# Fitting a helical minibinder to a FlgD immunoglobulin-like domain

Our starting design is a 77-residue helical minibinder, lying across the strands and an adjoining loop of its target, a FlgD immunoglobulin-like domain containing protein from Flavobacteriaceae.

Target sequence: INLTNVLNYPNPFVNYTEFWFNHNRPFEPLEVQVQIFTITGKIVKTINQTVTTEGFLSRQIQWDGLDDFGSKIGKGVYVYKLTVRSTLNGNTAEKIEKLVIL

Starting binder: MSLEELFEENKKRMSRYALRFFRKYLRVQEEMEENGEDSEEVEELEEEMEEIFEEMSYEEKMEVGDFMVIFIEALLS

Predicted starting complex, target first:
């Protein structure tokens, strides 16, 4: 599995963003995990979602800026890890990127 | 490569605030290995890191974010 063009849009954002990625496995269910970390390295949000796309782009994973307890995450710079796992063979790909909350 | 070695490779590109921040980040990682993630020392160090970060300019905060991507990637790989 190949993972390219990982980003979130809008970025910076206030209360809504989408995690985008390109992949090479159309029509296949993909298990996606997005882990969001504070600047000190603590996990504040984990998103687990299975996506299937007809093309090579997913924009299906959305985030409202709330942590795992439903509390608003403050303004700042955060880091996230997006991991995709193929449900057919178990291969994974991952990318780490920066995001900004206003 | 260890986190200490990664820090040494990158420190010449760091501002004074970024150097202070990442030296504490290294101490946090050491303390977690020795005493666990829930220790009071880890919490105190993380609070100090947040205080340093808040005093940084916008450009310095972006710099720290860029370096943190590098360090987290190494930690999780």
């Amino acid at each position: 599995i190949n993972l390219t063009n990982v980003l979130n849009y809008p970025n910076p954002f206030v209360n809504y963003t989408e995690f985008w990625f390109n992949h090479n496995r159309p029509f296949e269910p993909l298990e996606v995990q997005v882990q969001i970390f504070t600047i000190t390295g603590k996990i504040v949000k984990t998103i687990n979602q299975t996506v299937t796309t007809e093309g090579f782009l997913s924009r299906q994973i959305q985030w409202d800026g709330l942590d795992d307890f439903g509390s608003k995450i403050g303004k700042g710079v955060y880091v996230y890890k997006l991991t995709v796992r193929s449900t057919l063979n178990g291969n994974t790909a991952e990318k780490i990127e920066k995001l900004v909350i206003l | 490569m260890s986190l200490e070695e990664l820090f040494e490779e990158n420190k010449k590109r760091m501002s004074r605030y970024a150097l202070r921040f990442f030296r504490k980040y290294l101490r946090v990682q050491e303390e977690m290995e020795e005493n666990g993630e829930d220790s009071e020392e880890v919490e105190e160090l993380e609070e100090e890191m947040e205080e340093i970060f808040e005093e940084m300019s916008y450009e310095e905060k972006m710099e720290v974010g860029d370096f943190m991507v590098i360090f987290i990637e190494a930690l999780l790989s």

The binder's fourth helix covers the target's strands, including F37, V79, I96 and K98, while its second and third helices meet the target loop from I39 to K42. All structures here are computed, and every effect on binding is a prediction from the modeled interface, with nothing measured. We compare each variant with the current lead, beginning with this design.

## The fourth helix on the strands

We start with I72M, where the binder's isoleucine rests against target F37 and V79. Predicted affinity goes sharply up, and this becomes the current lead. Methionine touches the same partners, so the gain may come from a longer, more flexible chain fitting them more snugly.

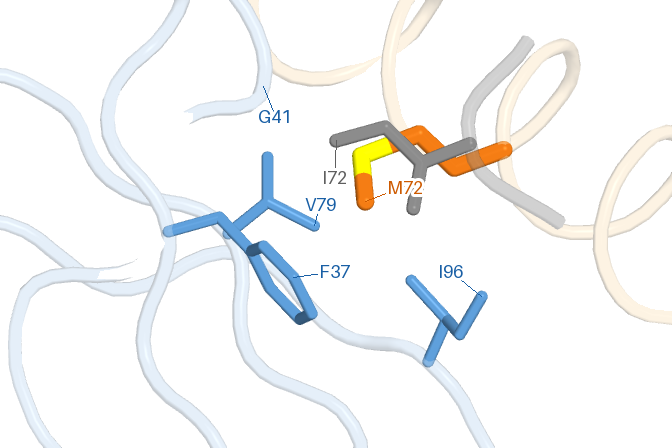
I72M near target F37, G41, V79 and I96, with the old side chain gray, the new one orange and target residues blue. The close-ups each come from a single predicted structure, whose polar contacts are dashed; some don't hold up in repeat predictions, and the text doesn't count them.

One turn along comes L76F, replacing a leucine that lies on target K81 and I96. The modeled complex suggests tighter binding, and we keep it. Phenylalanine holds both contacts and also reaches target F37, probably covering more of this hydrophobic patch.

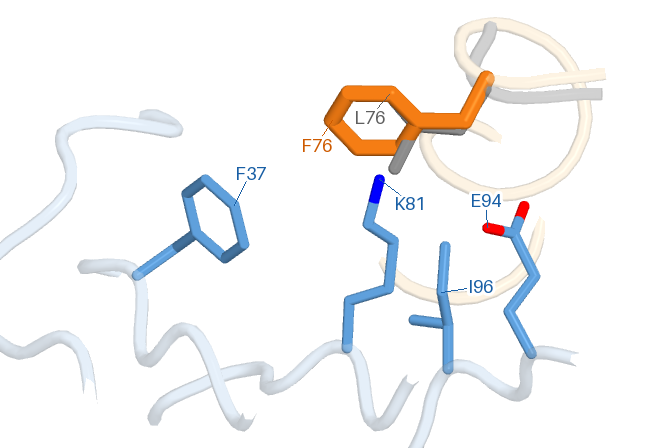
L76F with target F37, K81, E94 and I96.

## Across the loop and strands

Now take Y25K+E50V+V69Y. Binder Y25 grazes target T40, E50 grazes T40 and K42, and V69 nestles among target V79, I96, E97 and K98. Affinity is estimated to be far lower than the current lead's, so all three are dropped. No reliable pose emerges. Tyrosine may be too bulky for the valine's place, but we cannot single out one mutation.

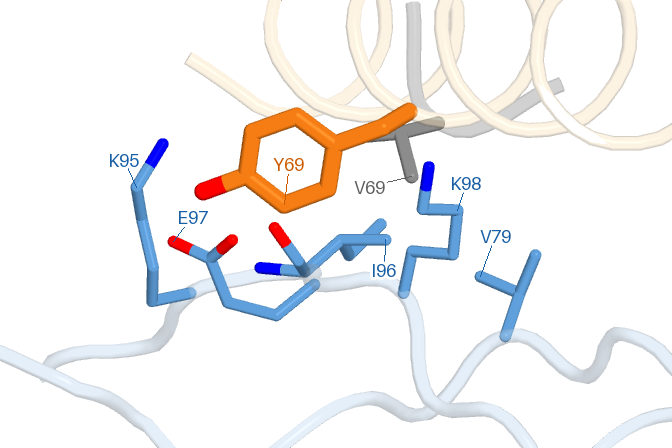
V69Y, with the variant laid onto the earlier pose, near target V79, K95, I96, E97 and K98.

M49D changes a third-helix methionine that leans on target T40. Predicted affinity falls steeply, and methionine stays. The aspartate finds no lasting partner and the binder shifts: its Y25 and Q29 settle on the loop, while F53 leaves target I39 and M62 loses a backbone hydrogen bond to target K98. A short, charged side chain probably cannot supply the packing that holds the original pose.

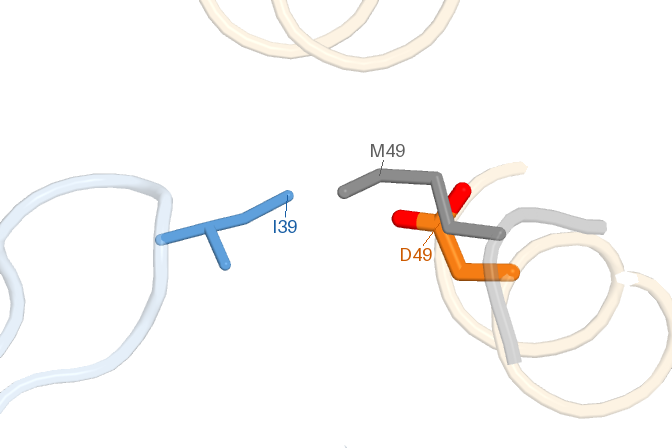
M49D near target I39, with the old binder laid onto the new pose.

## Around the target's K98

With M62Q, we replace a methionine that touches target V100 and makes that backbone hydrogen bond to K98. The model suggests looser binding, so we pass it over. The hydrogen bond survives, but the V100 contact goes, and binder E46 and F53 slip off target K42 and V77. Nonpolar packing appears to matter here alongside the backbone bond.

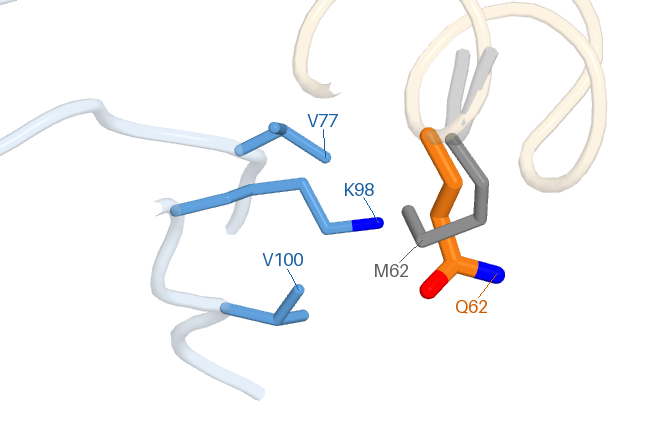
M62Q with target V77, K98 and V100.

D66W replaces an aspartate that forms a salt bridge with target K98. Estimated affinity is far below the current lead's, and we keep aspartate. Tryptophan only brushes the lysine, and binder M62's hydrogen bond disappears too. A large neutral ring seems a poor substitute for an opposite charge.

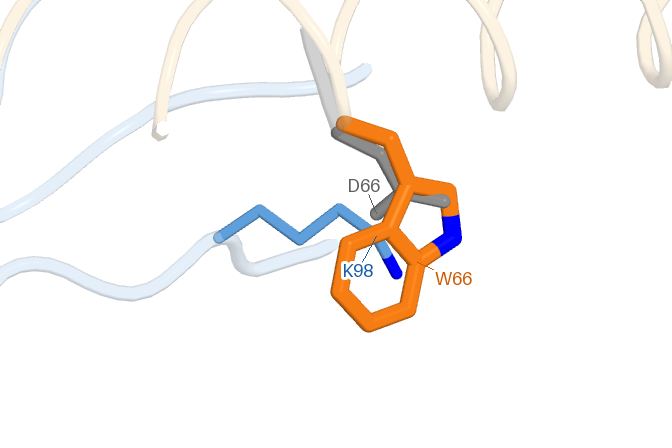
D66W beside target K98.

## The loop and the binder's outlying positions

Y25F removes the hydroxyl from the second-helix tyrosine that grazes target T40. Predicted affinity rises, giving us a new current lead. Phenylalanine touches T40 just as lightly, so the contacts leave the gain unexplained.

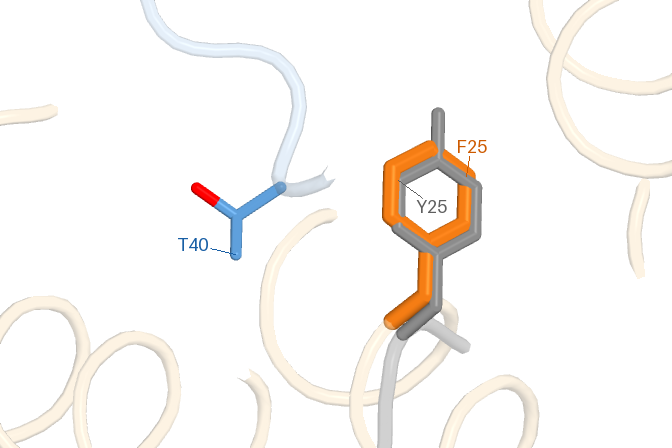
Y25F beside target T40.

R27E reverses a charge on the same helix, at an arginine with no stable target contact. The modeled complex points to weaker binding, and arginine stays. Glutamate has no target partner either, though binder E50 now rests on target T40. The contacts offer no clear cause for the loss.

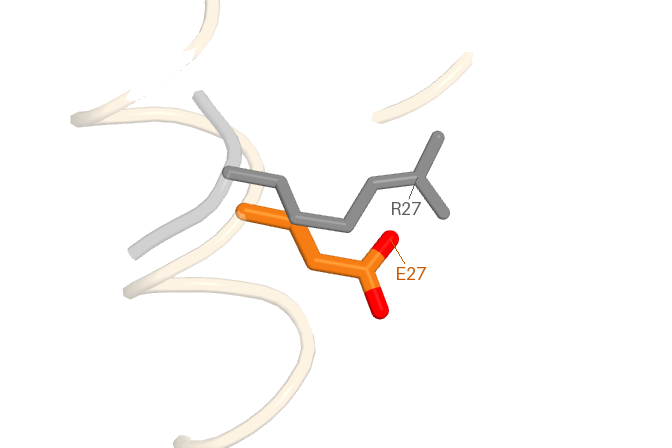
R27E, with no target residue close enough to draw.

Next is K12G+M32K+M68Q. Binder K12 and M32 have no persistent target contacts, while M68, on the fourth helix, lies against target I39 and V79. Affinity is estimated to exceed the current lead's, and all three carry forward. Q68 retains that packing and adds a hydrogen bond to the backbone of I39, while binder M72 now reaches target G41. Positions 12 and 32 still engage nothing, which makes the new bond a plausible explanation, although its share is not isolated.

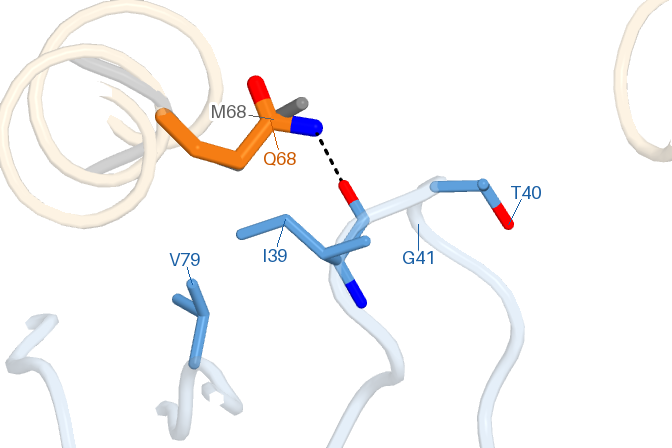
M68Q with target I39, T40, G41 and V79.

E46D shortens a third-helix glutamate that lies against target K42. Predicted affinity is essentially flat, so we keep glutamate. Aspartate forms a salt bridge with K42, and both touches and hydrogen-bonds to target T40. Perhaps these polar contacts do little more than replace interactions with water.

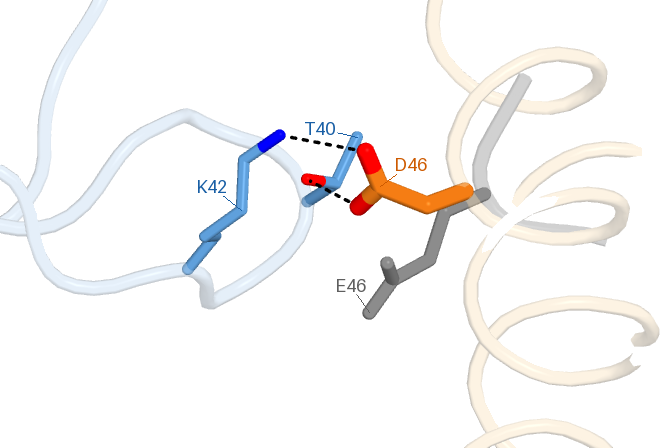
E46D with target T40 and K42.

Y17L swaps a second-helix tyrosine that has no steady hold on the target. The model suggests little change in binding, and the current lead stands. Leucine makes no lasting contact either, which probably explains the tolerance.

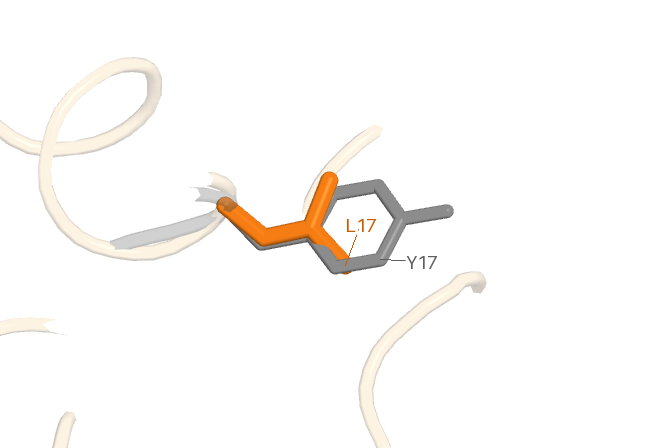
Y17L, with no target residue near enough to show.

Further along that helix, E30N replaces another residue without a regular target partner. Estimated affinity is close to the current lead's, and we leave the mutation behind. Asparagine also stays out of the interface, so this charge seems dispensable.

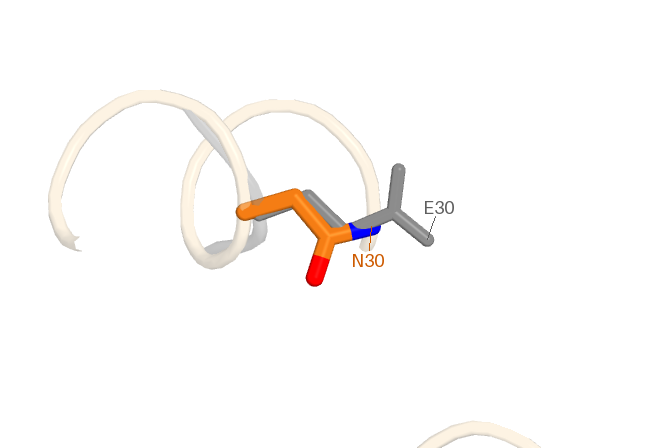
E30N, with no target residue within drawing range.

On the first helix, R13G removes an arginine side chain that makes no sustained target contact. Predicted affinity stays about level, and we retain arginine. Glycine can destabilize a helix, but it has no target contact here and no cost is apparent.

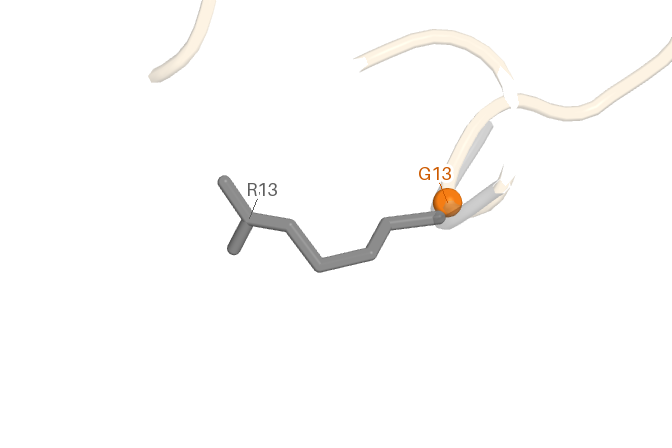
R13G, with no target residue close enough to appear.

## Where the strands meet the loop

We return to the fourth helix for M72V, where methionine now spans target F37, G41 and V79. The modeled complex suggests weaker binding, so methionine remains. Valine touches V79 and I96 but misses F37 and G41, and binder F76 loses target I96. Since isoleucine also trails methionine, this position seems to favor reach and flexibility over a short, branched chain.

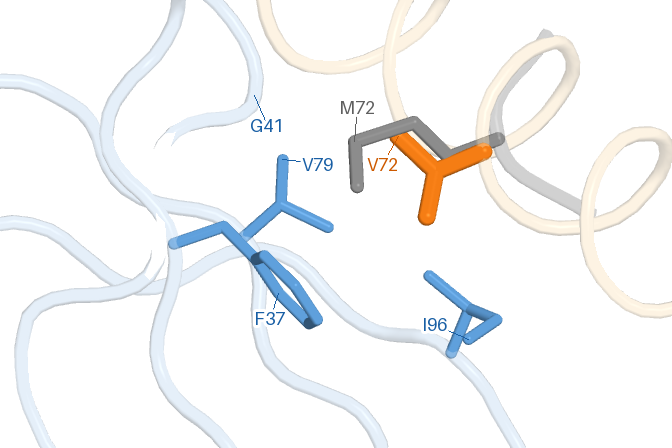
M72V with target F37, G41, V79 and I96.

Q68S shortens the glutamine that packs against target I39 and V79 and bonds to the I39 backbone. Affinity is estimated to be much lower than the current lead's, and glutamine stays. Serine makes only glancing contact, the hydrogen bond is gone, and binder M72 loses target G41. Polarity alone seems insufficient without the length that glutamine and methionine share.

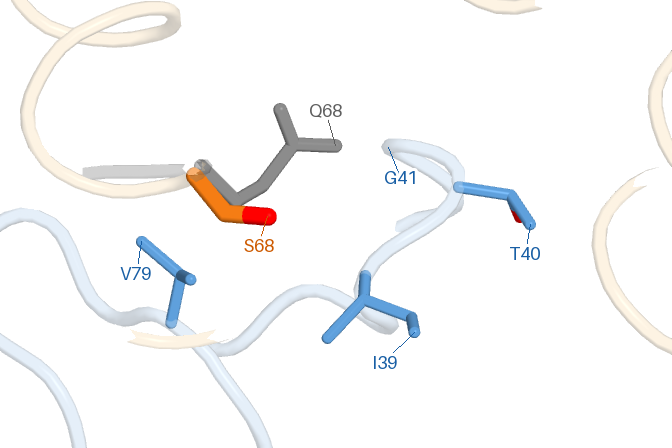
Q68S with target I39, T40, G41 and V79.

E50H replaces a third-helix glutamate that now forms a salt bridge with target K42. Predicted affinity hardly moves, and the current lead is unchanged. Histidine merely grazes target T40, while binder E46 trades its contact with K42 for one with T40. This salt bridge apparently contributes little, or the rearrangement compensates for it.

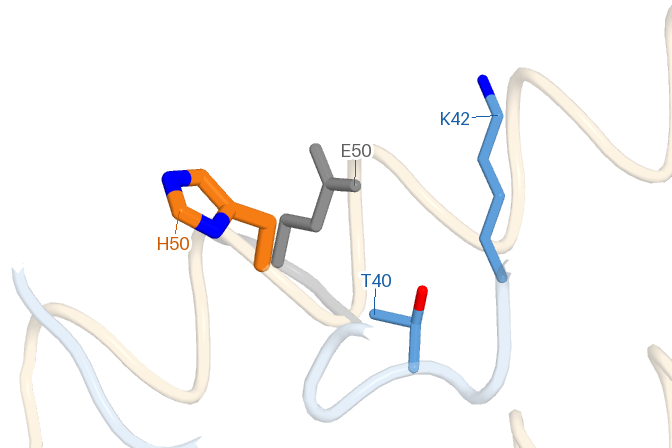
E50H with target T40 and K42.

## What this target wants

The best design overall carries K12G+Y25F+M32K+M68Q+I72M+L76F. Its modeled interface is confident, and it is predicted to bind far better than the start.

Final binder: MSLEELFEENKGRMSRYALRFFRKFLRVQEEKEENGEDSEEVEELEEEMEEIFEEMSYEEKMEVGDFQVIFMEALFS

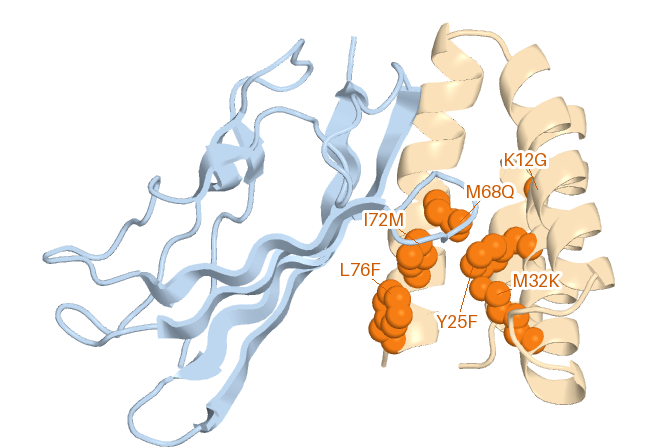
The final complex, with the target pale blue, the binder pale orange and side chains that differ from the start as orange spheres.

The predictions favor a fourth helix that covers the target's hydrophobic strands. That means a long, flexible methionine at binder position 72, an aromatic ring at 76 reaching target F37, and a long side chain at 68, where glutamine can also bond to the target's I39 backbone. They favor aspartate at 66 opposite target K98, and methionines at 49 and 62 against target T40 and V100.

Around these, binder F21, F53 and V64 cover target I39, and E73 pairs with target K95, though none was mutated. Phenylalanine is preferred to tyrosine at binder position 25, and the charge contacts with target K42 look adjustable.

The predictions argue against shortening binder residues 68 or 72, putting aspartate at 49 or glutamine at 62, trading the acid at 66 for bulk, or reversing the charge at 27. Enlarging binder V69 also deserves caution, though that evidence comes only from a combined variant.